# Designing a nanobody against a DUF1367 family protein

An arginine on a helix of the target, a DUF1367 family protein, touches two of this nanobody's loops at once. Two acidic residues come just before it in the chain, and the surrounding site mixes phenylalanine rings with polar and charged side chains.

The target sequence: MAKYQMMKLPGGVLAPLNDDEAERLKSFQNHEQYEIEIKRQRNPAFHRKVFAFFNFCFECWSTDKTEWQYFDERTQFEKFRKDLTIMAGFFNKIYNIRGELRLEAKSLKYSEMEQDEFEACYNALINAAIKHIFNNTRDENTINQLYSFF

The starting nanobody: QVQLQESGGGLVQAGGSLRLSCAASGGTSSIKLMGWFRQAPGKEREFVAASGWRLGSTYYADSVRGRFTISRDNAKNTVYLEMNSLKPEDTAVYYCAANLYFYDPLDDPEYYDFWGQGTQVTVSS

In silico complex, binder last:
């Protein structure tokens, strides 16, 4: 099924995002009923920067410290990324049925962030990486590398 | 740069089998994940299967689970897709894809860094 880029306008109207999308819509007949699935447009370029940073930190981290060494590499990465996000201060508090606190990493939806929020977010992630992955390094090359992802 | 080359596509009768191959070259030591997507005419490119590089974990789309098997040969830098019990709806161009980084979505083509040129699979009824 082909995707069409649309803009939601006042009055419940969906309009093509640009003239190219409008041309593609001419294949549909006027006054016909259609079933439509609407998905929010994502900004993968922004999201990929954060994951490039997480992958770099993961490769600099020793994998033999925990029971995680027995998981597949992708699962190890997911656990690492979520822990680093929590260590950076981006978490929700969740209480289980016994009342015990657990922390859950927040979703980092960069398509919804303003520039100020984005800068605060990656600075917190970098500081957490310096502290917990790079042993409070002061090496300029390492610090510059961490900032270069953003 | 990583280059991917698919082979093994063709015409097969429903219920038949095919084996696709994808050979990777150029900078392959950094690959984290290799897999397969497919695209039928007028449809979106959809995830089929993927294999992790180190531990060989496998992941499948629900529509192919139990019929398709992904495997790898790290010595040849090659990933295979064994397709059994083929149906006409499996007709598509099959693309090999690879990542050098981990991302959360496995089934999103926008998060795969490298792609092959595709190989046609046609399943006749």
């Amino acid at each position: 099924m082909a995707k069409y880029q649309m803009m939601k306008l006042p009055g419940g109207v969906l309009a093509p995002l640009n003239d190219d999308e409008a041309e593609r819509l001419k294949s549909f007949q006027n006054h016909e009923q259609y079933e439509i699935e609407i998905k929010r447009q994502r900004n993968p370029a922004f999201h990929r920067k954060v994951f490039a940073f997480f992958n770099f930190c993961f490769e600099c981290w020793s994998t033999d410290k925990t029971e995680w060494q027995y998981f597949d590499e992708r699962t190890q990465f997911e656990k690492f990324r979520k822990d680093l996000t929590i260590m950076a201060g981006f978490f929700n508090k969740i209480y289980n049925i016994r009342g015990e606190l657990r922390l859950e990493a927040k979703s980092l939806k960069y398509s919804e962030m303003e520039q100020d929020e984005f800068e605060a977010c990656y600075n917190a992630l970098i500081n957490a990486a310096i502290k917990h992955i790079f042993n409070n390094t002061r090496d300029e090359n390492t610090i510059n590398q961490l900032y270069s992802f953003f | 740069q990583v280059q991917l080359q698919e082979s093994g596509g063709g015409l097969v009768q429903a219920g038949g089998s095919l084996r696709l191959s994808c050979a990777a070259s150029g900078g392959t030591s950094s690959i984290k994940l290799m897999g397969w997507f497919r695209q039928a005419p007028g449809k979106e490119r959809e995830f089929v299967a993927a294999s992790g590089w180190r531990l060989g974990s496998t992941y499948y789309a629900d529509s192919v689970r139990g019929r398709f098997t992904i495997s790898r040969d790290n010595a040849k830098n090659t990933v295979y897709l064994e397709m059994n019990s083929l149906k006409p709806e499996d007709t598509a161009v099959y693309y090999c894809a690879a990542n050098l980084y981990f991302y959360d979505p496995l089934d999103d083509p926008e998060y795969y860094d490298f792609w092959g040129q595709g190989t046609q699979v046609t399943v006749s009824s």

All structures and binding effects here are computed, not measured. Numbering runs sequentially along each chain and follows no antibody scheme.

That arginine is target R74. At the start, the binder's CDR2 lies against target D72, E73 and R74, while CDR3 covers target R74, F77, H47, R48, F51 and N55. Each trial modifies the best sequence so far, called the working design.

## Trial 1: F102Y

F102Y moves predicted binding upward. In CDR3, the phenylalanine rests against target E73, R74 and F77 and makes a backbone hydrogen bond to target N55. Tyrosine keeps that bond and packs against target N55, F58, E73 and F77, while binder W53 and R54 gain backbone hydrogen bonds to E73. A ring tipped with a hydroxyl plausibly suits this partly aromatic, partly polar patch. F102Y enters the working design.

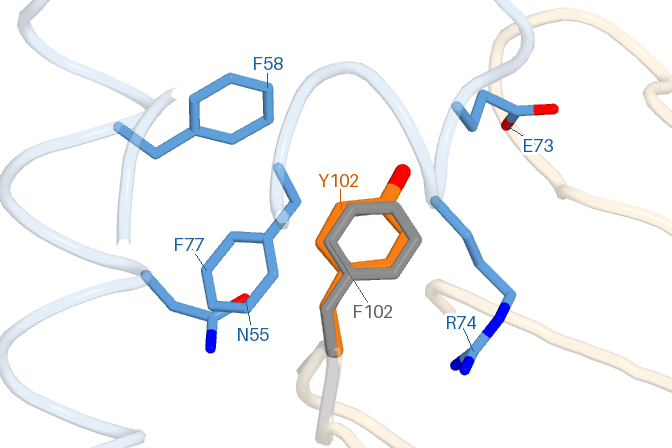
F102Y, with the old side chain in gray, the new one in orange, and target N55, F58, E73, R74 and F77 in blue. Each close-up shows one of several predicted models, with close polar atoms joined by dashes; the discussion ignores those that don't recur across predictions.

## Trial 2: R54I

The sequence containing R54I is predicted to bind far more loosely. The CDR2 arginine lies against target E73 and makes a backbone hydrogen bond to it. With isoleucine, the binder cannot be placed reliably, so there are no new contacts to inspect. A branched hydrocarbon may be a poor neighbor for the glutamate. Binder R54 stays.

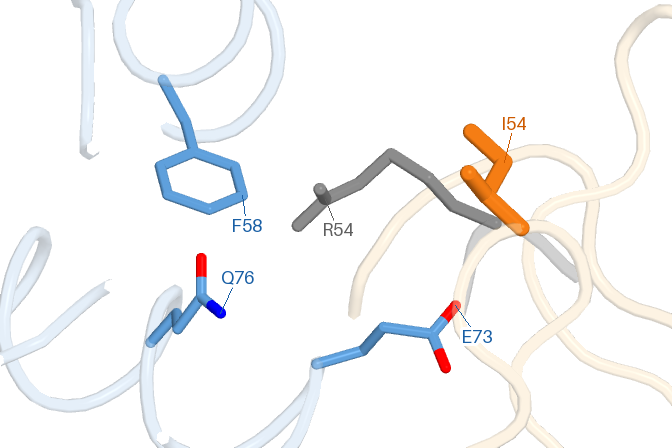
R54I laid onto the earlier design's pose, with target F58, E73 and Q76.

## Trial 3: L33M/P105S

The computed effect of L33M/P105S on binding is favorable. Methionine in CDR1 leans on target R74 as leucine does, and CDR3 position 105 only grazes that arginine before and after. Elsewhere, binder S57 gains hydrogen bonds to target D72 and binder Y102 gains one to target E73, while CDR2 loses its backbone bonds to E73. Added flexibility may let the loops resettle, but neither substitution can be credited alone. Both carry forward.

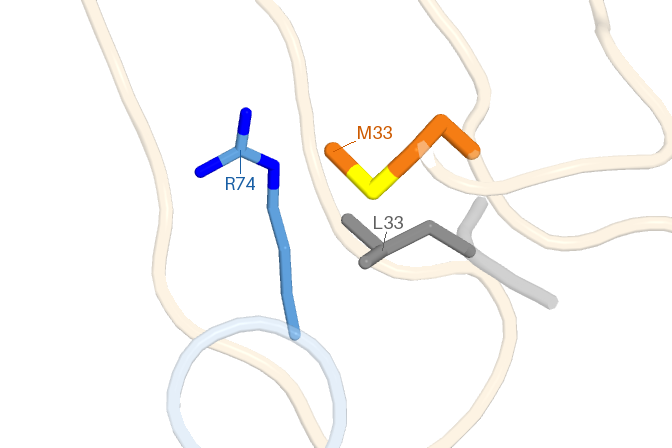
L33M beside target R74.

## Trial 4: M33Q

With M33Q, modelled binding goes down. Glutamine replaces methionine's packing against target R74 with a hydrogen bond. Arginine has a hydrocarbon stem as well as a charged tip, and nonpolar contact may be worth more here than a bond that competes with water. The working design keeps M33.

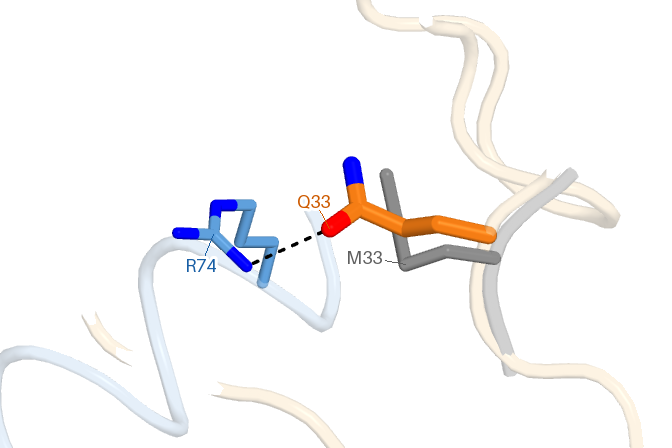
M33Q beside target R74.

## Trial 5: Y103P

Introducing Y103P greatly decreases predicted affinity. The CDR3 tyrosine lies against target R48 and F51, with a backbone hydrogen bond to target R74. Proline only brushes F51, and binder M33 and S57 also lose contacts. Proline removes the aromatic ring and the backbone NH while constraining the loop, any of which could contribute. The substitution is dropped.

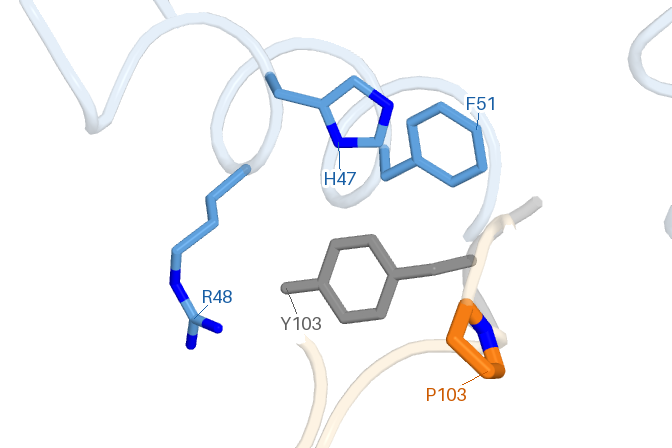
Y103P with target H47, R48 and F51.

## Trial 6: S57K

Carrying S57K, the binder is expected to attach about as firmly as before. The CDR2 serine hydrogen-bonds to target D72, whereas lysine simply rests against it. Attraction between opposite charges might offset the lost bonds, although no salt bridge appears. The working design retains S57.

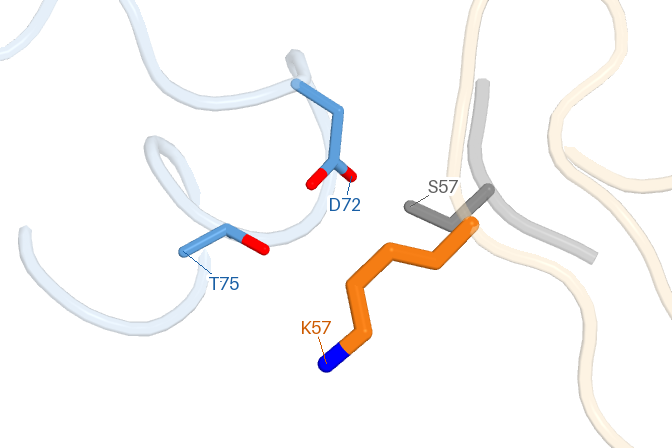
S57K with target D72 and T75.

## Trial 7: D104N

After D104N, predicted binding falls below that of the working design. The CDR3 aspartate hydrogen-bonds to target H47, touches target F51 and forms a salt bridge with target K109. Asparagine keeps only the F51 contact. Since the two side chains are nearly the same size, the negative charge probably matters. Binder D104 stays.

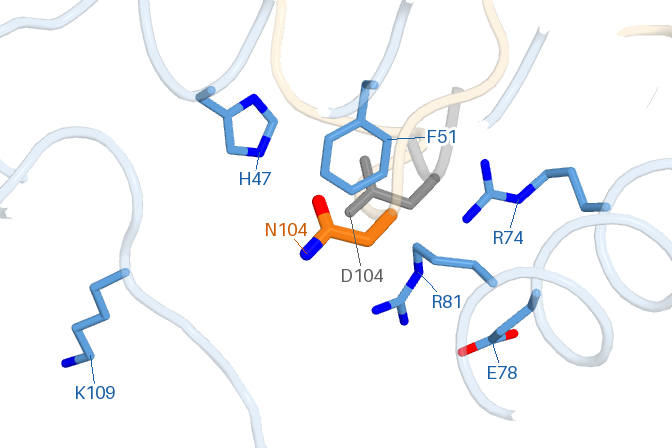
D104N with target H47, F51, R74, E78, R81 and K109.

## Trial 8: L55Y/D104Y

The L55Y/D104Y sequence is modelled as binding much more loosely. Binder L55 in CDR2 hardly reaches target D72, while binder D104 engages target H47, F51 and K109. The variant has no dependable pose. Losing the aspartate's polar partners is a plausible cost, but the two tyrosines are not tested separately. Neither is kept.

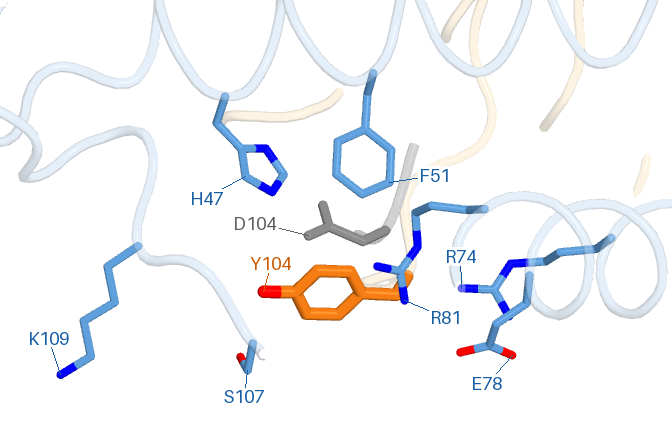
D104Y with target H47, F51, R74, E78, R81, S107 and K109.

## Trial 9: N99L/Y101N

N99L/Y101N has a favorable effect on predicted binding. CDR3 position 99 makes no lasting contact with the target as either residue. Binder Y101 touches target A52 and N55, and the smaller asparagine keeps only N55. Nearby, binder Y103 gains contact with target H47 but loses its backbone bond to target R74. These contacts do not clearly explain the gain or show which substitution supplies it. Both join the working design.

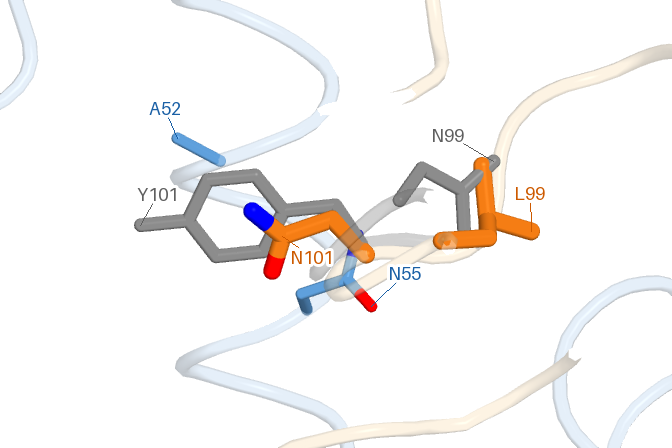
Y101N and N99L with target A52 and N55.

## Trial 10: Y102S/D104G

With Y102S/D104G, computed binding drops steeply. Binder Y102 now sits against target E73, R74 and F77 and hydrogen-bonds to E73, while binder D104 contacts target H47 and F51. The variant yields no trustworthy placement. Serine and glycine remove much of the side-chain surface from this stretch of CDR3, probably leaving too little to fit the helices, though their separate costs are unknown. The pair is discarded.

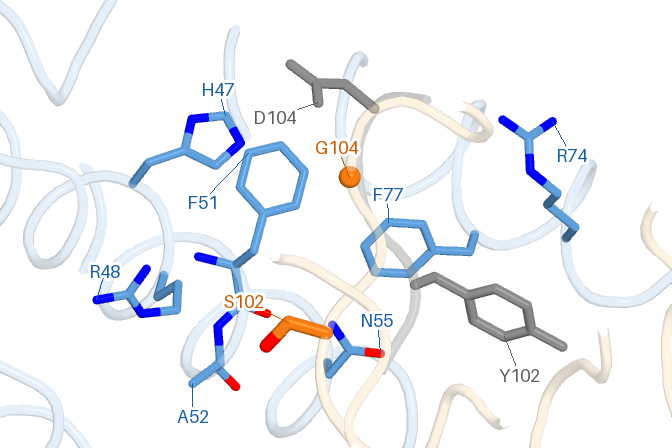
Y102S/D104G laid onto the earlier design's pose, with target H47, R48, F51, A52, N55, R74 and F77.

## Trial 11: Y103L/L106D

Introducing Y103L/L106D into CDR3 lowers predicted affinity. Binder Y103 spans target H47, R48 and F51. Leucine reaches only F51 of these, though it makes a backbone hydrogen bond to target R74. At binder position 106, aspartate trades packing against R74 for a salt bridge, and binder Y59 loses its contact with that arginine. The new charge pair apparently fails to repay the lost packing. Neither substitution carries forward.

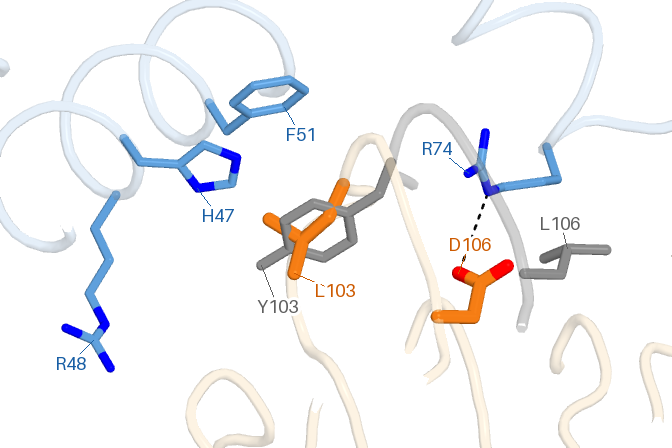
Y103L/L106D with target H47, R48, F51 and R74.

## Trial 12: L55R

Carrying L55R, the binder is expected to attach more firmly. The CDR2 leucine only skims target D72 and E73, and arginine finds no steady partner, so direct contacts do not account for the result. Longer-range attraction to those two acidic residues is one possibility. L55R becomes part of the working design.

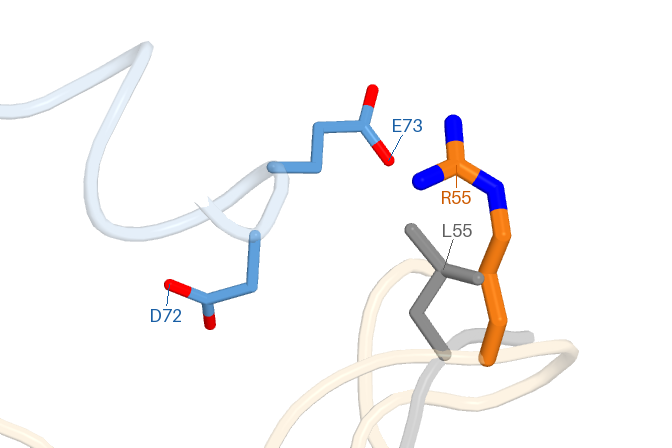
L55R with target D72 and E73.

## Trial 13: Y103E

Y103E moves modelled binding sharply downward. Glutamate still touches target F51 and forms a hydrogen bond to target H47, but lacks tyrosine's packing against H47 and R48. Neighboring binder D104 also loses its own bond to H47. Even with target R48 nearby, a negative charge seems a poor replacement for a broad ring. Binder Y103 stays.

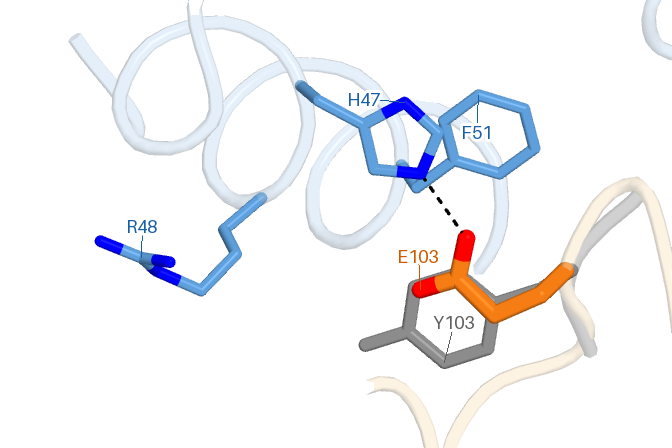
Y103E with target H47, R48 and F51.

## Trial 14: Y103N

The sequence with Y103N is predicted to bind far less tightly. Asparagine touches target F51 and makes a backbone hydrogen bond to target R74, but gives up tyrosine's contacts with target H47 and R48. Because this neutral residue also fares badly, lost coverage is a likelier common cause than charge at this position. The working design is unchanged.

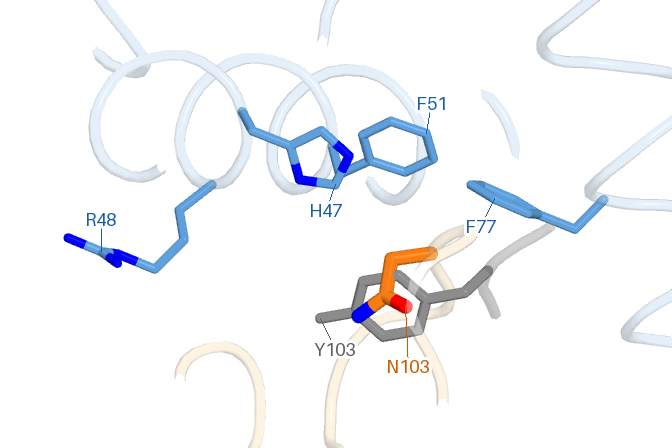
Y103N with target H47, R48, F51 and F77.

## Trial 15: G56W

G56W has essentially no effect on computed binding. The CDR2 glycine makes only glancing contact with target D72, and tryptophan finds no consistent partner. Binder R54 gains salt bridges to target E59 and E73, without a net benefit. The position seems to tolerate bulk without using it, and the working design keeps G56.

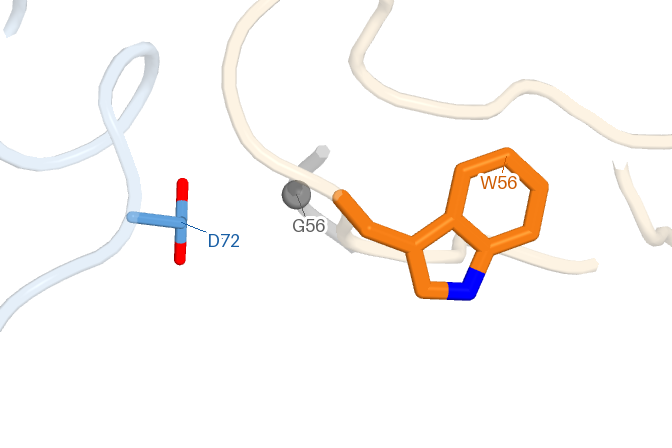
G56W with target D72.

## Trial 16: N101Q/D104Y

With N101Q/D104Y, predicted binding falls a long way. Binder position 101 touches target N55 either way. At binder position 104, tyrosine loses aspartate's hydrogen bond to target H47 but spreads across target H47, F51, R81, L108 and K109 and adds other hydrogen bonds. Meanwhile, binder Y103 and Y111 both lose contact with H47. The large ring may gain its contacts by displacing its neighbors, although a cost from N101Q cannot be excluded. Both are dropped.

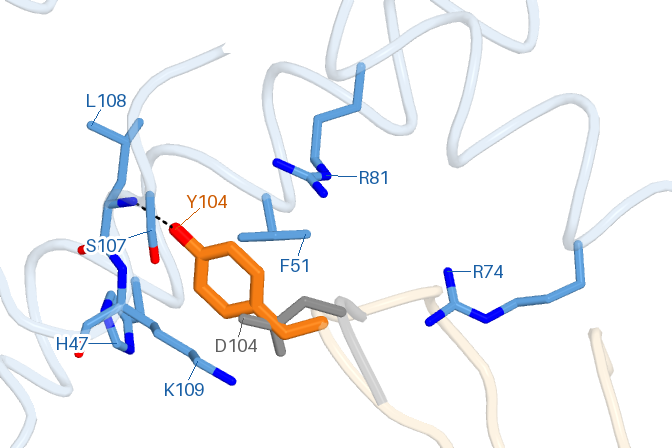
D104Y, with the old binder laid onto the new pose, beside target H47, F51, R74, R81, S107, L108 and K109.

## Trial 17: Y102S/Y103F

Introducing Y102S/Y103F greatly reduces predicted affinity. Binder Y102 covers target E73, R74 and F77, and binder Y103 covers target H47, R48 and F51. No reliable pose emerges for the variant. Phenylalanine preserves a ring whereas serine removes one, making Y102S the likelier cause, but neither is tested alone. Both tyrosines stay.

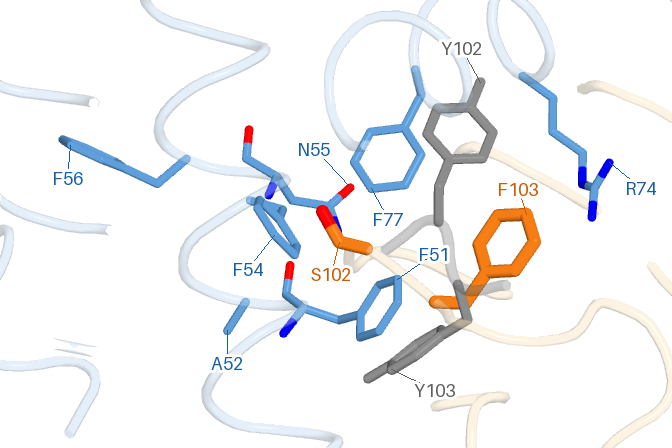
Y102S/Y103F laid onto the earlier design's pose, with target F51, A52, F54, N55, F56, R74 and F77.

## The final design: L33M/L55R/N99L/Y101N/F102Y/P105S

The best design overall is the one from trial 12. It is predicted to bind far better than the starting nanobody, and its interface is modelled with confidence.

The final sequence: QVQLQESGGGLVQAGGSLRLSCAASGGTSSIKMMGWFRQAPGKEREFVAASGWRRGSTYYADSVRGRFTISRDNAKNTVYLEMNSLKPEDTAVYYCAALLNYYDSLDDPEYYDFWGQGTQVTVSS

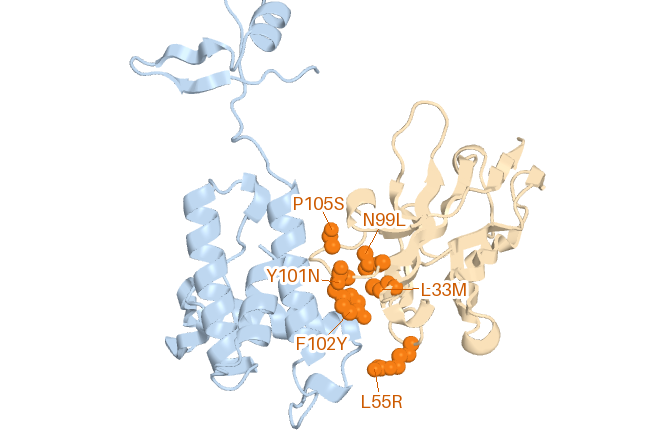
The final complex, with the target in pale blue, the binder in pale orange, and side chains that differ from the start as orange spheres.

## What this target wants from a binder

The predictions favor a CDR3 built around two tyrosines and an aspartate. Binder Y102 sets its ring against target E73, R74 and F77, with hydrogen bonds to E73 and N55. Binder Y103 supplies a broad surface across target H47, R48 and F51. Binder D104 places a small, negative side chain by H47 and F51, where even asparagine does worse.

Around this core, binder M33, Y59 and L106 offer nonpolar surface to target R74. Binder Y59 also hydrogen-bonds to target D72, binder K32 pairs with target E59, and binder Y111 touches target H47. Near the acidic D72 and E73, the predictions prefer arginine to isoleucine at binder position 54 and to leucine at 55. L33M/P105S and N99L/Y101N are supported as pairs, while the substitutions tried at binder positions 56 and 57 make little difference.

The predictions argue against nonaromatic residues at binder position 103, glutamine at 33, and combinations that shrink Y102 or replace D104 with glycine or tyrosine. On this surface, a new hydrogen bond or salt bridge is not expected to help when it comes at the cost of packing against target H47, R48 or R74.